# Nanobody design against a rosid pyridoxamine kinase/phosphomethylpyrimidine kinase domain-containing protein

Target sequence, possibly a single domain of the protein: MEMQRDSGSITKDHLGFRVPHVLTVAGSDSGAGAGIQADLKACAARGVYCSTVITAVTAQNTVGVQGVDIVPEDFVAKQLRSVLSDMQVDVVVFLSYYFRIWTIV

Starting nanobody, numbered sequentially along the chain: EVQLQASGGGLVQAGGSLRLSCAASRSISGILFAGWYRQAPGKQRELVASIILDALRGYPDSVKGRFAISRDNAENTVYLQMNSLKPEDTAVYYCNTINGRLREFWGQGTQVTVSS

The predicted pose of the binder on its target:
């Protein structure tokens, strides 16, 4: 996964430095190798604040996807609107299982 | 499936304006993202405008203040207003959308040519 960092800040760390905010839109991978789990780990490792919008919940491990519960599209939009209405987002990343899409805000 | 039709390109003198349209074959009320990209000869495709839901808009510095994206759900259309056009804005412009299932759809390109 690749993220594009933008200048801007919604929080600051304990030293007063800006903390960028990335919003990731993806599925939830129970195996944590992809999806919002991988995105959160990547953000944490880079000191980036990360919020999520979950498009599907998978029963998934290293060998495949055994099940999928699709989040209804109106509820996906509701998650996105909840974050955007309250928080300042510097970058939004749209991921599918098969390719990366990222957007500069 | 959704079909996107981009139009509105053409030849315009520097300083001029154009409005591009991206008409969808189905309702766009449910899309999460719409964007306009451009690609000039010998260059990579670059994002020049984005809108998330009907709220958060983004532009690179090269076009900020000159380009404006909007969407009209009633017309099933996404627009790109381009003002104060420069020769370096010359490119093929493409629109795309991403829905709540993270399905991406692309329109055919429309040529924009800005003469000095």

All structures and binding effects described here are predicted by computation, not measured in experiments.

## Round 1: Arg56, Asn58 and Gln104

The binder takes arginine in place of Leu56 and asparagine in place of Gly58, both in CDR2, and glutamine in place of Glu104 in CDR3. Leu56 rests on target Leu84 and Val105, Gly58 grazes target Ile104 and Val105, and Glu104 lies against target Ile101.

Computed binding goes up, and all three substitutions are kept. Arg56 and Asn58 pack on target Leu84 and Ile104, respectively, and hydrogen-bond to their backbones. Gln104 adds target Phe99. The new bonds may help, as may removing a charge beside nonpolar residues.

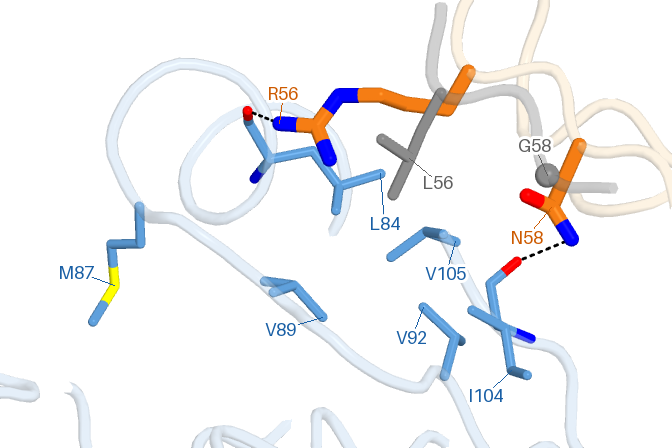
Binder Arg56 and Asn58 near target Leu84 and Ile104, with old side chains gray, new ones orange and target residues blue. Throughout, dashed lines are the polar contacts of just the one model drawn; the text counts only contacts that most of the models share.

## Round 2: Leu52 and Gly58

CDR2 gets leucine in place of Ile52, which touches target Leu80 and Val92, and glycine in place of Asn58, which bonds to target Ile104.

The variant ranks worse and is dropped. Leu52 contacts target Phe94 instead, while Gly58 only brushes Ile104. Losing the asparagine's packing and hydrogen bond is a plausible cause.

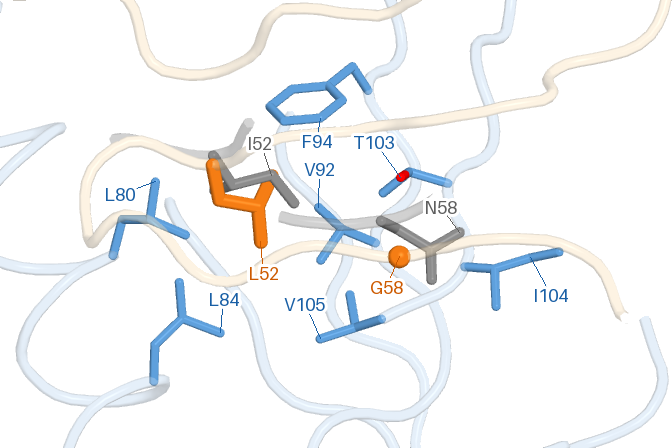
Binder Leu52 and Gly58 with target Leu80, Phe94 and Ile104.

## Round 3: Tyr32, Ile96 and Trp102

This round puts tyrosine in place of Leu32 in CDR1, with isoleucine in place of Asn96 and tryptophan in place of Leu102 in CDR3. Leu32 packs against target Val76, Ala77, Leu80 and Phe94. Asn96 skims target Ile101, and Leu102 meets target Val25, Thr55, Phe94 and Ser96.

The modelled interaction gets far weaker, with no reliable placement of the binder. The aromatic rings may be too bulky for sites that hold leucine.

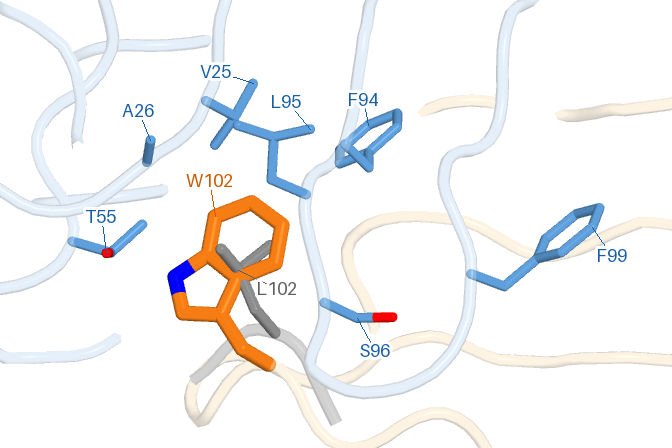
Binder Trp102 among target Val25, Thr55 and Phe94.

## Round 4: Gly50, Arg58 and Phe98

The substitutions are glycine in place of Ser50 in CDR2, arginine in place of Asn58, and phenylalanine in place of Ile98 in CDR3. Ser50 and Asn58 hydrogen-bond to target Thr103 and Ile104, respectively. Ile98 sits against target Phe94, Phe99 and Ile101.

Computed binding falls sharply, and the binder shifts. Arg58 lands on target Trp102, which Gly50 only grazes, and Phe98 meets target Phe94 and Leu95. Both hydrogen bonds disappear, probably contributing to the loss.

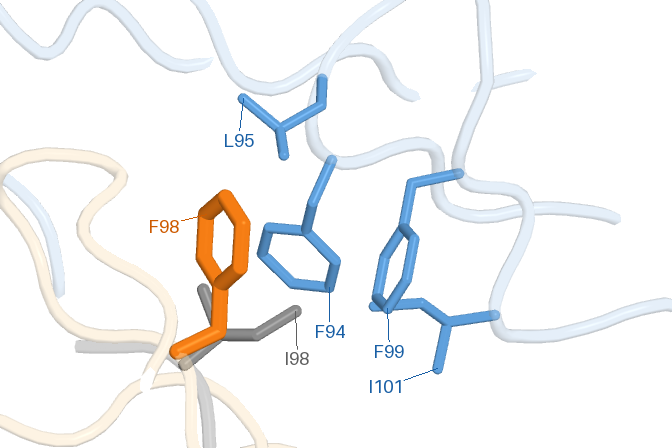
Binder Phe98 beside target Phe94, Leu95 and Phe99.

## Round 5: Tyr52, Leu58 and Val104

Here the binder has tyrosine in place of Ile52, leucine in place of Asn58 and valine in place of Gln104. Ile52 contacts target Leu80 and Val92, Asn58 holds target Ile104, and Gln104 touches target Phe99 and Ile101.

This design ranks far worse and has no dependable pose. Tyrosine may crowd its site, and leucine's side chain cannot hydrogen-bond.

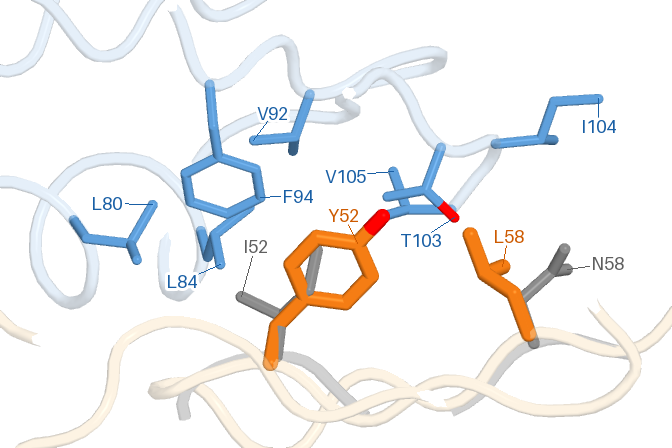
Binder Tyr52 and Leu58 overlaid near target Leu80, Val92 and Ile104.

## Round 6: Trp98

The only substitution is tryptophan in place of Ile98, whose neighbours are target Phe94, Phe99 and Ile101.

The variant is predicted to bind much more weakly. Trp98 keeps Phe94 but trades the others for target Val25 and Val76, while binder Leu32 loses Phe94. The large ring appears to disrupt packing that a compact side chain supports.

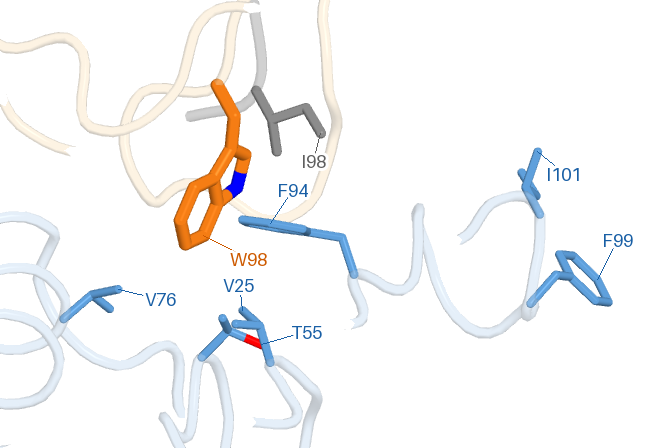
Binder Trp98 with target Val25, Val76 and Phe94.

## Round 7: Ile30 and Met102

CDR1 receives isoleucine in place of Gly30, which scarcely reaches target Glu73. CDR3 receives methionine in place of Leu102, which packs on target Val25, Thr55, Phe94 and Ser96.

The modelled interaction gets stronger, making this the best design so far. Ile30 lies against Glu73 and Asp74 on the target helix. Met102 exchanges Ser96 for target Leu95 and Phe99, and binder Gly100 gains a backbone hydrogen bond to Glu73. Added helix coverage and methionine's flexible fit could both contribute.

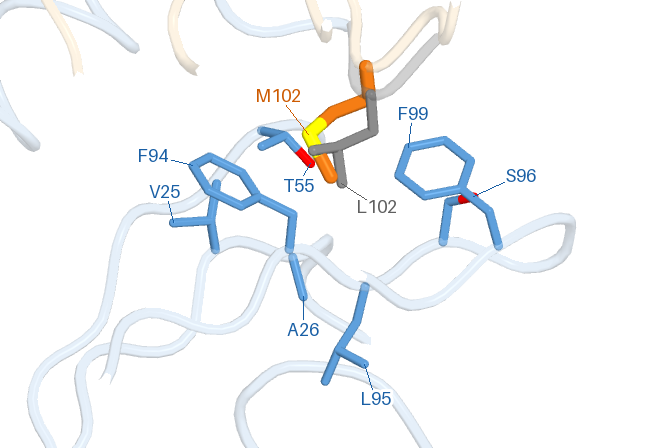
Binder Met102 among target Val25, Phe94, Leu95 and Phe99.

## Round 8: Arg53, Lys56 and Ser100

The binder carries arginine in place of Leu53 in CDR2, lysine in place of Arg56, and serine in place of Gly100 in CDR3. Leu53 leans on target Leu80 and Arg81. Arg56 bonds to target Leu84 and touches Val105, while Gly100 bonds to target Glu73.

Computed binding drops steeply, and no convincing pose emerges. Arg53 might repel target Arg81, or the loop may need glycine's flexibility at position 100.

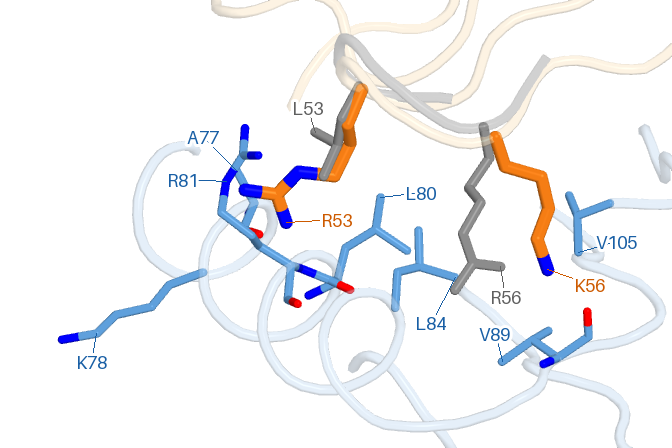
Binder Arg53 and Lys56 overlaid near target Arg81 and Leu84.

## Round 9: Gly55

This round tries glycine in place of Ala55, a CDR2 residue without lasting target contact.

The design ranks better, and Gly55 is carried forward. It makes no steady contact either, but binder Ile30 and Leu53 gain target Ala77, and binder Asp54 gains target Leu84. Binder Leu32 and Ile52 lose some packing. Glycine may let the loop settle differently, though the contacts alone do not explain the gain.

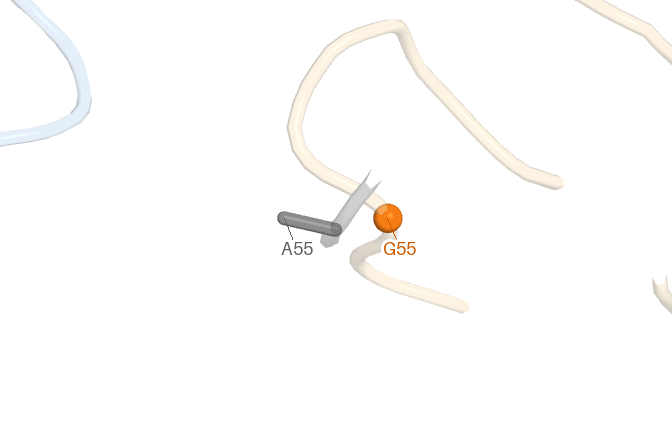
Binder Gly55, with no target residue near enough to draw.

## Round 10: Ile54, Tyr101 and Leu104

CDR2 takes isoleucine in place of Asp54, while CDR3 takes tyrosine in place of Arg101 and leucine in place of Gln104. Asp54 touches target Leu84, Arg101 forms a salt bridge with target Glu73, and Gln104 rests on target Phe99.

Computed binding is essentially unchanged, so the best design so far stands. On the target, Ile54 adds Arg81, Tyr101 packs against Ile70 and Glu73, and Leu104 adds Ile101. Extra packing may offset the lost salt bridge.

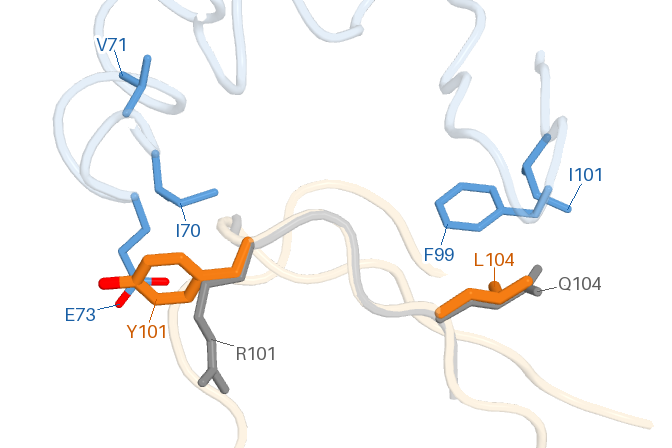
Binder Tyr101 and Leu104 near target Glu73, Phe99 and Ile101.

## Round 11: Gly30, Pro58 and Lys100

The substitutions are glycine in place of Ile30, proline in place of Asn58 and lysine in place of Gly100. Ile30 covers target Glu73, Asp74 and Ala77, and both it and Gly100 bond to Glu73 through their backbones. Asn58 packs on target Ile104.

The variant ranks much worse, its position on the target uncertain. Lost helix packing and restricted loop backbones are possible reasons.

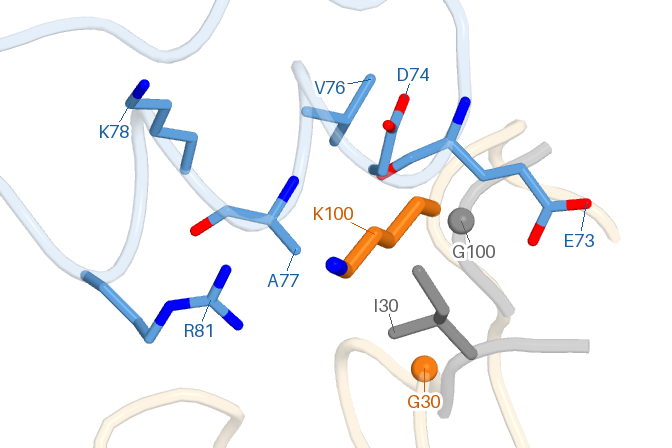
Binder Gly30 and Lys100 overlaid near target Glu73, Asp74 and Ala77.

## Round 12: Gly29, Leu52 and Thr98

The binder gets glycine in place of Ser29 in CDR1, leucine in place of Ile52 and threonine in place of Ile98. Ser29 hydrogen-bonds to target Glu73, Ile52 now meets target Leu84 and Val105, and Ile98 contacts target Phe94, Phe99 and Ile101.

The modelled interaction weakens greatly, without a trustworthy pose. Glycine lacks serine's hydroxyl, and polar threonine may suit the hydrophobic patch poorly.

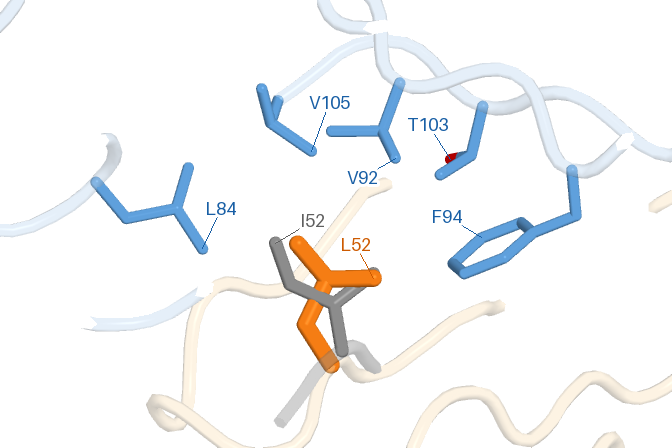
Binder Leu52 overlaid near target Leu84 and Val105.

## Round 13: Trp56

This variant has tryptophan in place of Arg56, which packs on target Leu84 and bonds to its backbone.

Computed binding goes down a long way, and the binder adopts a different pose. Trp56 lies against target Arg81, Leu84 and Ser85 without the hydrogen bond. A slender, flexible donor seems to fit here better than a rigid ring.

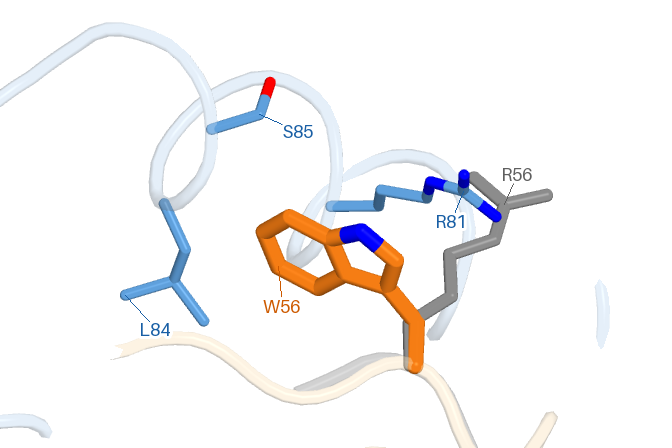
Binder Trp56 by target Arg81, Leu84 and Ser85, with the earlier binder overlaid.

## Round 14: Thr32, Leu52 and Met98

This round combines threonine in place of Leu32, leucine in place of Ile52 and methionine in place of Ile98. Leu32 touches target Leu80 and Phe94, Ile52 touches target Leu84 and Val105, and Ile98 touches target Phe94, Phe99 and Ile101.

The design is predicted to bind far more weakly and cannot be placed reliably. Reshaping these hydrophobic contacts together may spoil the fit, but no single substitution can be blamed.

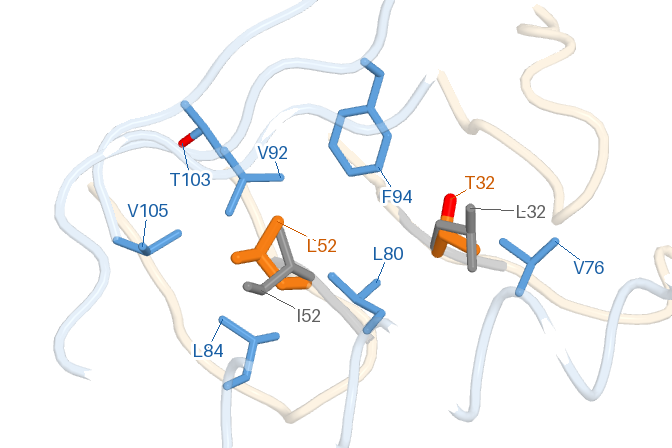
Binder Thr32 and Leu52 overlaid near target Leu80, Leu84 and Phe94.

## Round 15: Lys33 and Val50

CDR1 takes lysine in place of Phe33, which covers target Phe94, Ile101 and Thr103. CDR2 takes valine in place of Ser50, the hydrogen-bond partner of Thr103.

The variant ranks far worse, and its pose moves. Lys33 retains only Phe94, Val50 touches Thr103 without bonding, and binder Ile98 and Met102 lose target Phe99. A charge on this nonpolar surface is probably costly, as the missing hydroxyl may be.

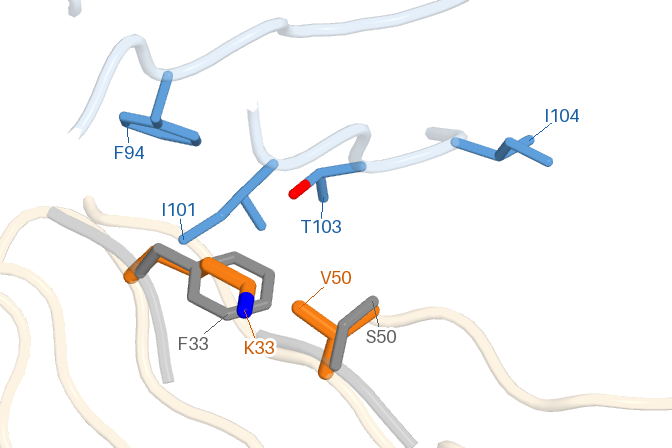
Binder Lys33 and Val50 with target Phe94, Ile101 and Thr103.

## Round 16: Gly58

The binder has glycine in place of Asn58, which packs against target Ile104.

Computed binding goes down. Gly58 hardly reaches Ile104, and new packing by binder Ser50 and Arg56 does not compensate. This suggests that asparagine's side chain contributes, and that its removal explains at least part of round 2.

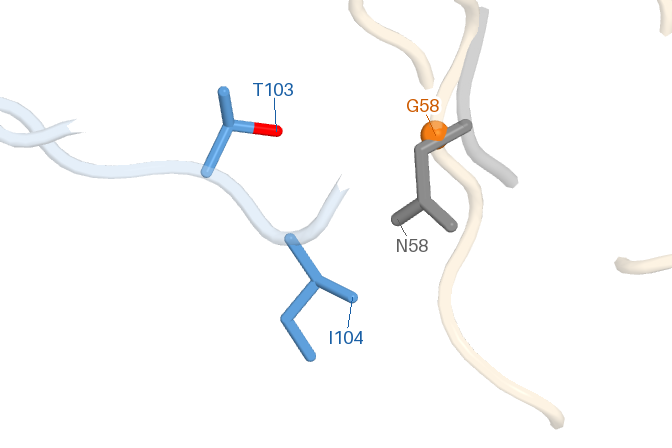
Binder Gly58 near target Thr103 and Ile104.

## The best design and what the target wants

The round 9 design is best overall, ranking far better than the start, with a confidently predicted interface. It carries Ile30, Gly55, Arg56, Asn58, Met102 and Gln104.

Final sequence: EVQLQASGGGLVQAGGSLRLSCAASRSISIILFAGWYRQAPGKQRELVASIILDGRRNYPDSVKGRFAISRDNAENTVYLQMNSLKPEDTAVYYCNTINGRMRQFWGQGTQVTVSS

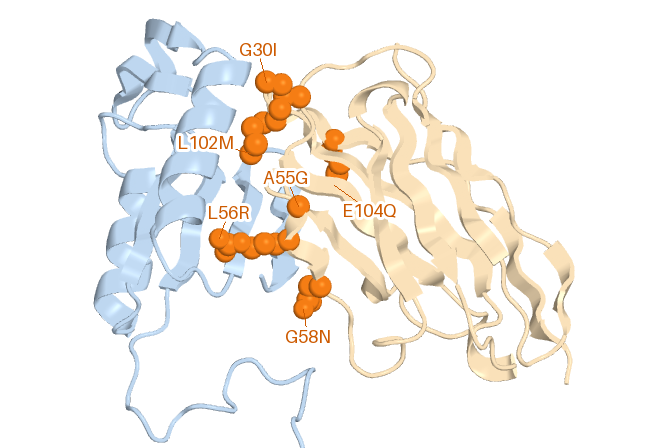
The final complex, with the target pale blue, the binder pale orange and substituted side chains as orange spheres.

The predictions favor well-fitted hydrophobic side chains around target Phe94: binder Leu32, aromatic Phe33, compact Ile98 and flexible Met102. Along the target helix from Glu73 to Leu84, they favor packing by binder Ile30, Ile52 and Leu53, with glycine at binder position 55.

Polar contacts complete the modelled interface. Binder Ser29, Arg101 and the backbones of Ile30 and Gly100 engage target Glu73. Binder Ser50 bonds to target Thr103, Arg56 bonds to the backbone of target Leu84, and Asn58 rests on target Ile104. Binder positions 54, 101 and 104 tolerate more hydrophobic residues when changed together.

The clearest things to avoid, each tested alone, are tryptophan at binder position 56 or 98 and glycine at 58. Combined substitutions also suggest, less certainly, avoiding bulkier rings or added polarity in the hydrophobic core, and leaving binder Ile52, Ser50 and Gly100 unchanged.